Researcher: The surface this minibinder covers is a helix and a neighbouring strand near the C-terminus of a VRR-NUC domain-containing protein from Xenorhabdus.

The target sequence: MARTPESKVKEQVDSLLAHVGAYVLTPTTGGFGRSGHADKICCVPDKQGGQGSFLAVEVKAGKNKPTALQCRRLLSALNAGAYAAVVNETNLSVFQTWLDTIHNGTLDGPRYLLPKGITLSVNTKVGR

The starting binder, 69 residues long: EKKLYIFVIQLDEDTFEVLVFDEDLDLLAEITVKIDGKKIIEVYVNDKGDGEIKFIIKFDDNGNLIIVQ

A model of the two together, with the target as the first chain:
Amino acid sequence: MARTPESKVKEQVDSLLAHVGAYVLTPTTGGFGRSGHADKICCVPDKQGGQGSFLAVEVKAGKNKPTALQCRRLLSALNAGAYAAVVNETNLSVFQTWLDTIHNGTLDGPRYLLPKGITLSVNTKVGR
Amino acid sequence: EKKLYIFVIQLDEDTFEVLVFDEDLDLLAEITVKIDGKKIIEVYVNDKGDGEIKFIIKFDDNGNLIIVQ
Repeated sequence: MARTPESKVKEQVDSLLAHVGAYVLTPTTGGFGRSGHADKICCVPDKQGGQGSFLAVEVKAGKNKPTALQCRRLLSALNAGAYAAVVNETNLSVFQTWLDTIHNGTLDGPRYLLPKGITLSVNTKVGR
Repeated sequence: EKKLYIFVIQLDEDTFEVLVFDEDLDLLAEITVKIDGKKIIEVYVNDKGDGEIKFIIKFDDNGNLIIVQ
């Protein structure tokens, strides 16, 4: 079978996850009664020996965009305290850097990563 | 205080999809927007019959749409 563009991105993501020593699960089918599961569910080790970090990765190719269900799943992961990413060809190098900061415990930005053309905003006023 | 999660997904040069989720992760709106240049777009979302929520979409310095309230 010919290698699809998405499969190529998945292989590159797998390589980057392996480089930081992540424990990686690749779900074969959505869970019972569910769809839009993340392509990779990971535990990223803390380089300093601390607690590992839960990471959900959704892989896209080309101009394919996450569905509403996939976006909802990303939010669910973030609300649970996880890291979450949507990765395609446009942000693989950024993903590598972002992943390294999770591994090193030096991330000073959001717990999510999205490819070019996708923005997440949280519009709320939090109590004092 | 109402918490909203808003995705803006560029579909092509002038076409965007806006997804609005509430804090229960229910989808309040799924809107396709077509813009003409660097417009600021006002979006109104019905909060499950609990009034109307307004927000503004504009471009940031990198050409991404951002949401301002």

How do they fit together?

Modeller: Every structure and binding outcome here comes from prediction, and none from measurement. The binder's first strand pairs with the target's, its residues 4, 6, 8 and 10 making backbone hydrogen bonds to target Asn123, Ser121, Thr119 and Gly117. Binder Tyr5, Phe7, Leu19, Phe21 and Leu25 cover the helix, around target Ala68, Cys71, Arg72 and Leu75.

Researcher: What happens with glutamine in place of the binder's Glu17 and asparagine in place of its Gln69?

Modeller: Expected affinity is about unchanged, so the starting binder remains the best design so far. Position 17, in the second strand, has no lasting target contact either way. At the binder's C-terminus, Gln69 grazes target Asn123, and asparagine also brushes Lys125 and Val126. Binder Phe55 gains contact with Asn123, without evident benefit.

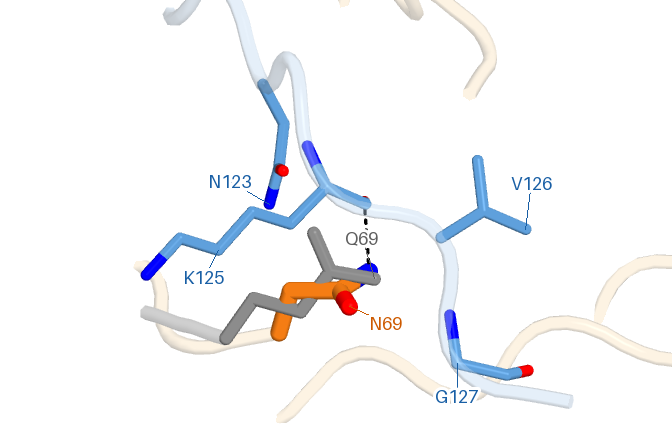
Asparagine (orange) in place of binder Gln69 (gray), with target Asn123, Lys125 and Val126 in blue. These views use one predicted model apiece and draw its polar contacts as dashes; some don't hold up in repeat predictions, and the text doesn't count them.

Researcher: And arginine in place of Tyr5, with glutamine in place of Leu65?

Modeller: That design is inferior by the score. Arginine keeps the tyrosine's contacts with target Leu75 and Val122 but loses its hydrogen bond to Asn79, and binder Lys3 leaves Val122. An aromatic ring with a hydroxyl plausibly suits this partly hydrophobic spot better than a flexible, charged chain. Position 65 lies away from the target, though it could affect the fold.

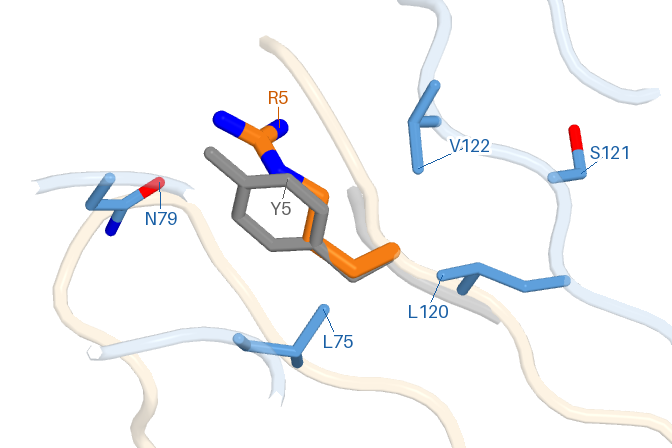
Arginine in place of binder Tyr5, near target Leu75, Asn79 and Val122.

Researcher: What about tryptophan in place of both Phe7 and Phe21?

Modeller: The pair is expected to reduce affinity. Phe7 sits between the target's helix and strand, against Cys71, Leu75 and Leu120, and tryptophan adds Leu74, Leu114 and Ile118. At position 21, in the second strand, it keeps target Arg72 and Leu75 but trades Cys71 for Ala68. The larger rings may fit less comfortably despite reaching more residues.

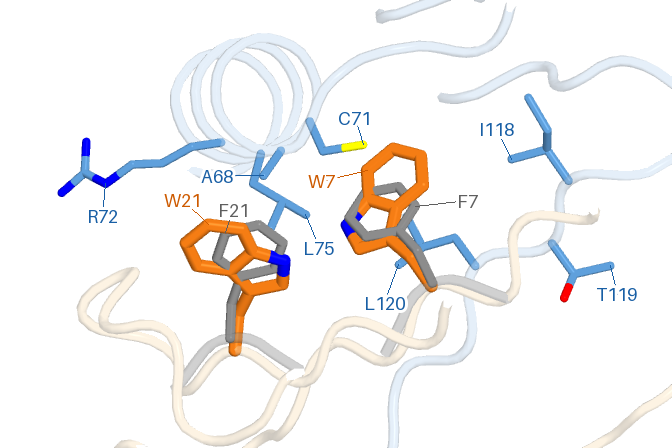
Tryptophans in place of binder Phe7 and Phe21, with target Cys71, Arg72, Leu75 and Leu120.

Researcher: Suppose we have leucine in place of Ile6 and aspartate in place of Phe7.

Modeller: By the score it is far inferior, and the binder cannot be placed reliably on the target. Ile6 originally bonds to target Ser121 through its backbone, which leucine could also do, and rests against Asn123. The aspartate is the likelier problem, since burying a charge among Cys71, Leu75 and Leu120 is costly.

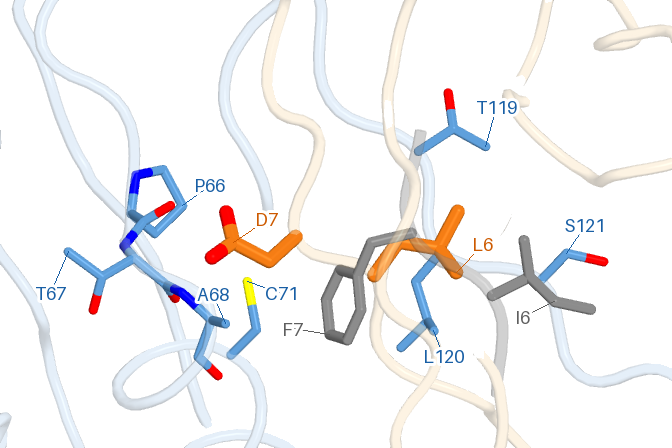
Leucine and aspartate in place of binder Ile6 and Phe7, overlaid on the earlier pose near target Cys71, Leu120 and Ser121.

Researcher: How does threonine in place of Leu19 fare, with asparagine in place of Leu25?

Modeller: Lower affinity is expected. Leu19, in the second strand, covers target Ala68 and Cys71, whereas threonine only skims Ala68. In the loop, Asn25 keeps the backbone hydrogen bond to target Arg72 and the contact with Leu75, but exchanges packing against Arg72 and Ser76 for hydrogen bonds to Ser76 and Asn79. Binder Asp26 gains a salt bridge to Arg72, and Phe7 reaches Leu74. These gains apparently fail to repay the lost hydrophobic cover.

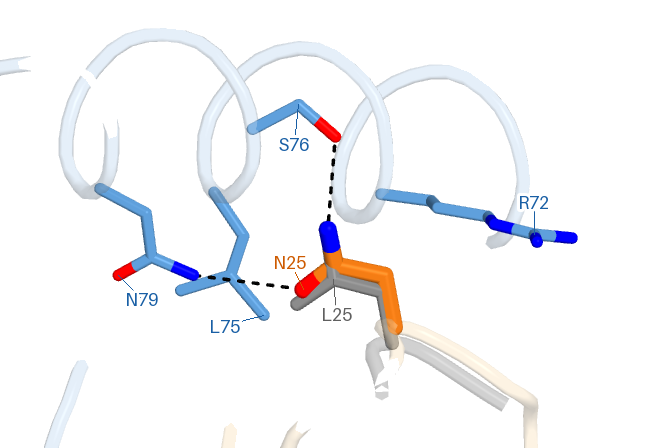
Asparagine in place of binder Leu25, with target Arg72, Leu75, Ser76 and Asn79.

Researcher: What of lysine in place of Phe7 and arginine in place of Phe55?

Modeller: A large reduction in affinity is expected, and the binder's position becomes too uncertain to describe contacts. Like aspartate, lysine would bring a charge to the hydrophobic patch around target Leu75 and Leu120. Phe55, in the fifth strand, only grazes target Asn123 to begin with, but replacing it might disturb the binder's fold.

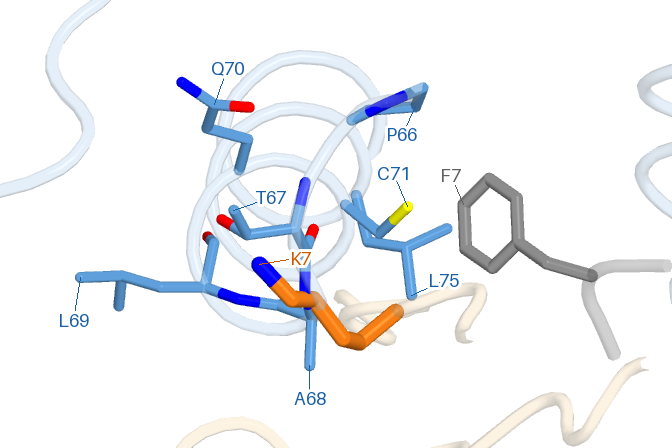
Lysine in place of binder Phe7, overlaid on the earlier pose near target Cys71 and Leu75.

Researcher: How about serine in place of Glu1 and isoleucine in place of Lys3?

Modeller: This is superior by the score and becomes the best design so far, so both mutations carry forward. Their own contacts are lighter: Glu1 rests against target Lys125 and Lys3 against Val122, while serine just brushes Lys125 and isoleucine skims Val122 through to Lys125, touching Asn123 between them. However, binder Leu4 and Ile53 now nestle against Lys125, and Asp47 forms a salt bridge with it. The benefit may come from how that lysine settles against the binder.

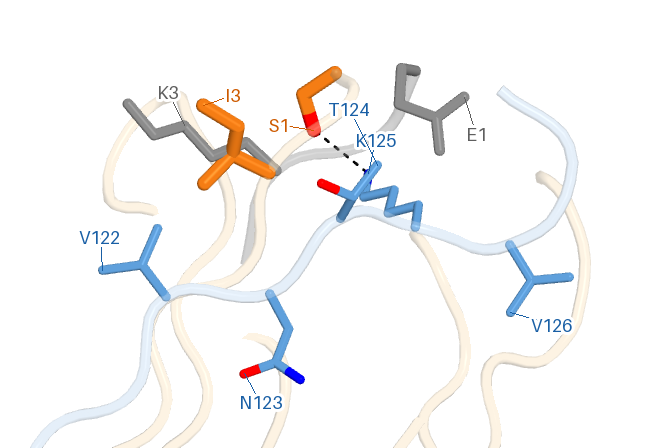
Serine and isoleucine in place of binder Glu1 and Lys3, beside target Val122, Asn123 and Lys125.

Researcher: On that background, what about tyrosine in place of Phe7 and phenylalanine in place of Gln69?

Modeller: Expected affinity is sharply reduced, with no dependable binding arrangement. Tyrosine would push a hydroxyl into the nonpolar site by target Cys71 and Leu120. Gln69 by now lies against target Asn123 and hydrogen-bonds to the backbone of Thr124, a bond that a phenylalanine side chain cannot make. Either mutation could be responsible.

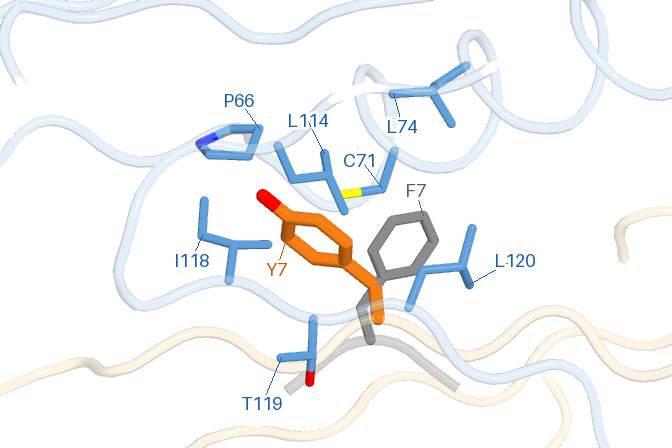
Tyrosine in place of binder Phe7, overlaid on the earlier pose near target Cys71, Leu74, Ile118 and Leu120.

Researcher: And proline in place of Ile3, with isoleucine in place of Val8?

Modeller: Together they are expected to enhance affinity, giving a new best design so far that retains both. Proline makes the same light contacts with target Val122, Asn123 and Lys125, and Ile8 keeps the backbone hydrogen bond to Thr119. Binder Leu4 gains side-chain contact with Asn123. Proline might steady the start of the strand, but the contacts explain little of the gain.

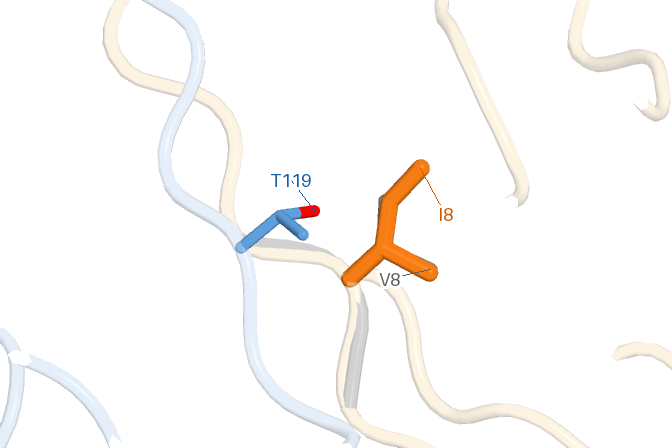
Isoleucine in place of binder Val8, opposite target Thr119.

Researcher: What comes of phenylalanine in place of Leu19 and glutamate in place of Gly51?

Modeller: The score rates it inferior to the best design so far. The ring keeps leucine's contacts with target Ala68 and Cys71 and adds Thr67, while binder Phe21 gains Ala68. Gly51, in the fifth strand, has no regular target contact, and glutamate merely brushes Val126 and Gly127. The ring may crowd the helix, or the fold may prefer glycine.

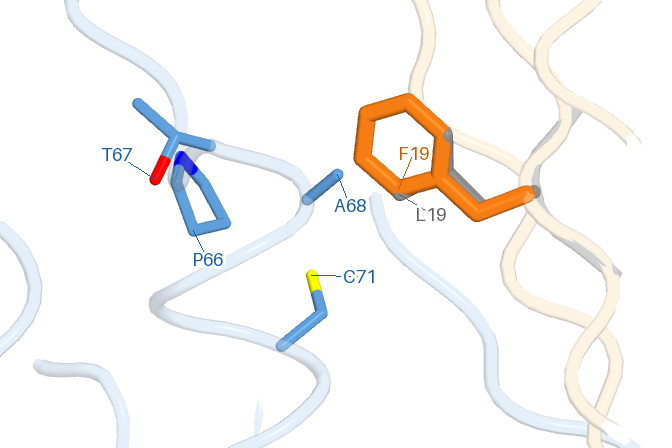
Phenylalanine in place of binder Leu19, with target Thr67, Ala68 and Cys71.

Researcher: What if glutamate in place of Gly51 comes with glutamine in place of Leu11?

Modeller: That too is expected to reduce affinity. Position 11, in the first strand, only grazes target Lys65 with either side chain. Glu51 skims target Gly127 and Arg128 without forming a salt bridge, and binder Leu4 loses its packing against Asn123. Suspicion falls on losing the glycine, which can adopt backbone angles that other residues resist.

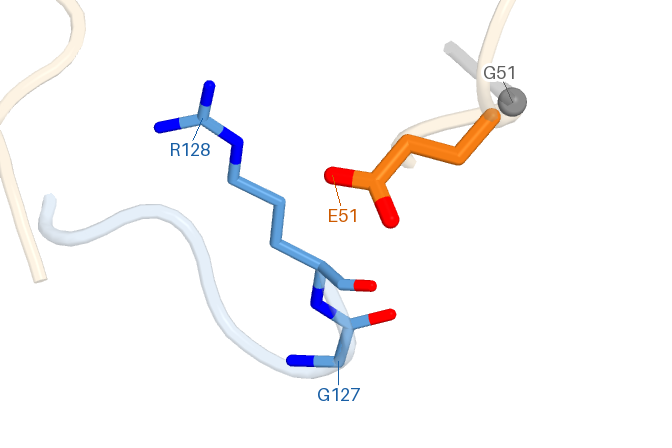
Glutamate in place of binder Gly51, near target Gly127 and Arg128.

Researcher: And phenylalanine in place of Leu19 with isoleucine in place of Val45?

Modeller: It comes out inferior by the score. Phe19 again adds target Thr67, and binder Leu11 settles against Lys65, while position 45, in the fourth strand, stays clear of the target. Further along, target Lys125 loses its backbone hydrogen bond to binder Lys2 and its salt bridge to Glu23, and Leu4's side chain leaves Asn123. Added bulk may shift the binder enough to loosen that end.

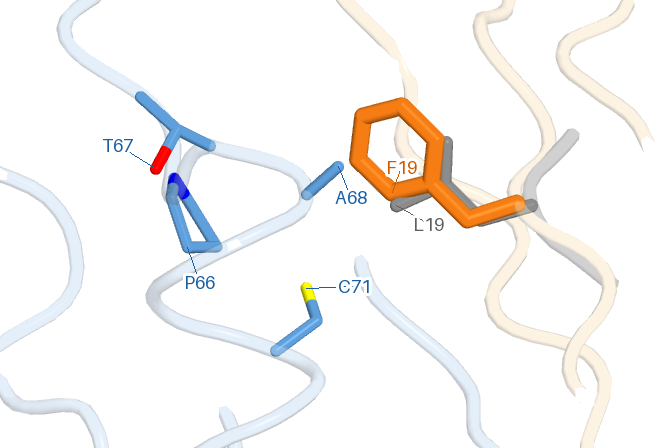
Phenylalanine in place of binder Leu19, beside target Pro66, Thr67, Ala68 and Cys71.

Researcher: How does glutamine in place of Leu11 do with glutamate in place of Asp50?

Modeller: The score puts it about level, and neither mutation is kept. Gln11 brushes target Lys65 as leucine does. Asp50, in the fifth strand, forms a salt bridge with target Arg128, which the longer glutamate only grazes, so that bridge seems dispensable. Gln11 being tolerated here also points toward Glu51 as the trouble in their earlier pairing.

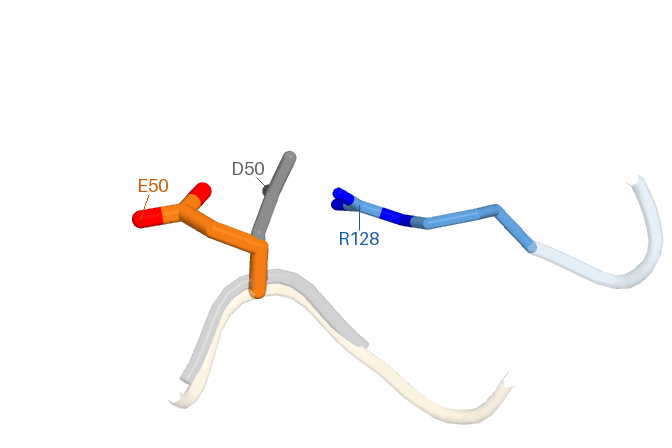
Glutamate in place of binder Asp50, near target Arg128.

Researcher: What about phenylalanine in place of Leu19 with asparagine in place of Gln69?

Modeller: Reduced affinity is the expectation. Phe19 spans target Thr67, Ala68 and Cys71, and binder Leu11 and Phe21 gain Lys65 and Ala68 respectively. But the shorter Asn69 loses glutamine's hydrogen bonds to target Asn123 and Thr124, keeping only a faint touch on Val126. Binder Lys2 and Tyr5 lose their hydrogen bonds to Lys125 and Asn79, and Leu4 its packing against Asn123. Asparagine seemed harmless earlier, but Gln69 had less to lose then.

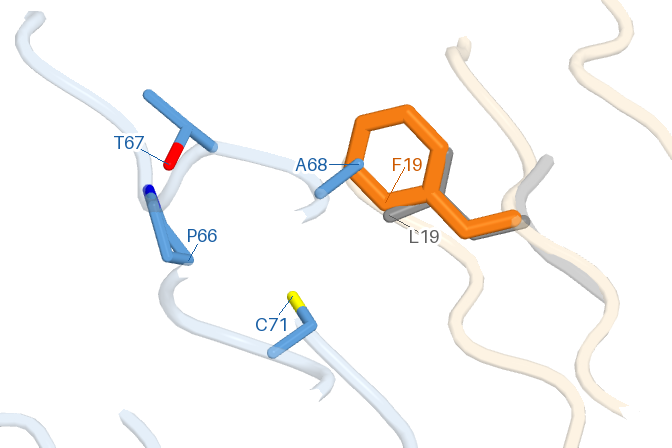
Phenylalanine in place of binder Leu19, facing target Thr67, Ala68 and Cys71.

Researcher: And glutamine in place of Leu11 together with phenylalanine in place of Leu19?

Modeller: This combination is inferior by the score. Gln11 presses closer to target Lys65, Phe19 adds Thr67, and binder Gln69 gains Lys125. Lost are Tyr5's hydrogen bond to target Asn79, Asp47's salt bridge to Lys125 and Leu4's packing against Asn123. Phe19 is never seen alone, but it fares poorly with every partner, suggesting that the ring is too bulky here.

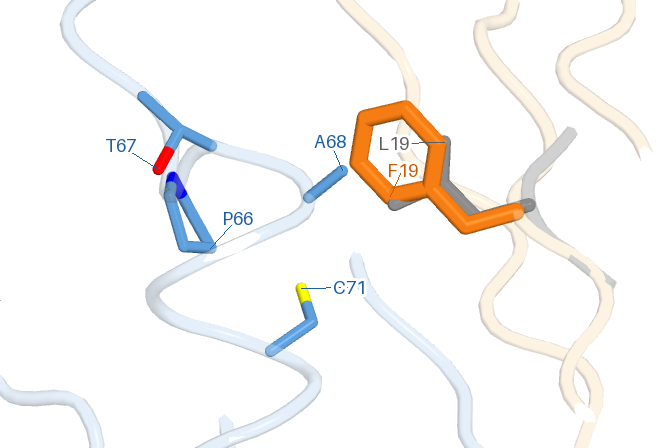
Phenylalanine in place of binder Leu19, next to target Thr67, Ala68 and Cys71.

Researcher: What happens with valine in place of Leu19 and tyrosine in place of Asp22?

Modeller: They are expected to reduce affinity greatly. Valine keeps target Ala68 but falls short of Cys71, and Tyr22 loses the loop aspartate's light contact with Lys125. Binder Leu11 gains Lys65, but Lys2 and Glu23 lose their bonds to Lys125, and Leu4's side chain leaves Asn123. Leucine's size seems to suit position 19, though the tyrosine may account for much of this drop.

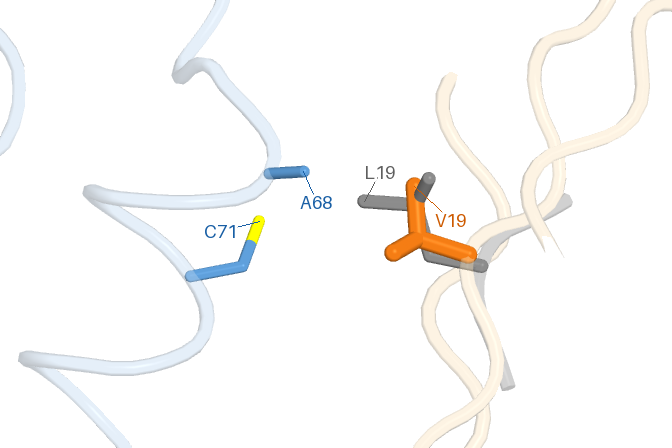
Valine in place of binder Leu19, with target Ala68 and Cys71.

Researcher: And valine in place of Ser1, with arginine in place of Pro3?

Modeller: By the score, that is inferior. Ser1 rests against target Thr124, whereas valine only brushes Lys125. Arginine lies against Val122, as the original lysine does, but binder Leu4 loses its packing against Asn123 and Glu23 its salt bridge to Lys125. A positive side chain here may unsettle the arrangement around that target lysine.

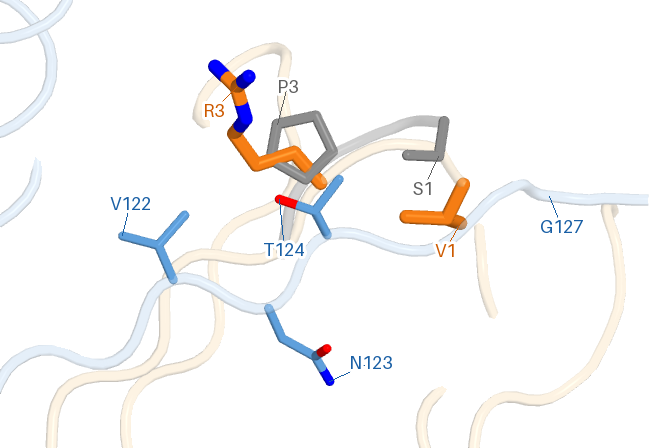
Valine and arginine in place of binder Ser1 and Pro3, near target Val122, Asn123 and Thr124.

Researcher: Which design is best overall?

Modeller: The one with serine in place of Glu1, proline in place of Lys3 and isoleucine in place of Val8. It is superior to the start by the score, and its interface is confidently predicted.

Its sequence: SKPLYIFIIQLDEDTFEVLVFDEDLDLLAEITVKIDGKKIIEVYVNDKGDGEIKFIIKFDDNGNLIIVQ

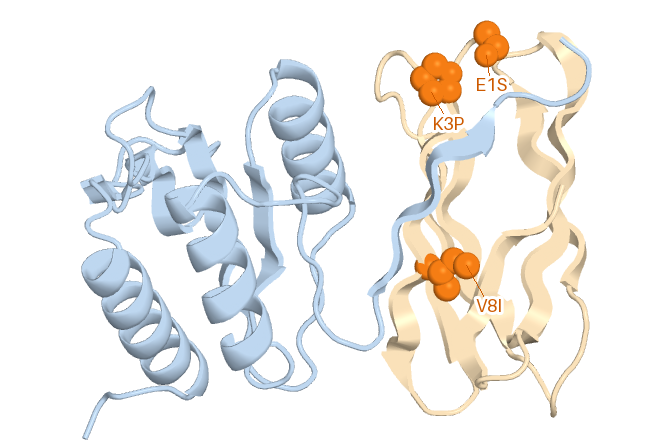
The final complex, with the target pale blue, the binder pale orange and the side chains that differ from the start as orange spheres.

Researcher: So what does this target want from a binder?

Modeller: The predictions favor a strand that pairs with the target's backbone from Gly117 to Lys125, with hydrophobic side chains covering the adjacent helix. On the binder, that means phenylalanine at 7, tyrosine at 5 to reach target Asn79, leucine at 19 and 25, and phenylalanine at 21. Around target Asn123 and Lys125, they favor serine at 1, an uncharged residue such as proline at 3, acidic side chains at 23 and 47, and glutamine at 69.

They argue against charge, a hydroxyl or extra bulk at 7, larger or smaller residues at 19, a positive charge at 3 and glutamate in place of Gly51. Because the mutations come in pairs, each preference is an inference, with the most consistent support at positions 7 and 19.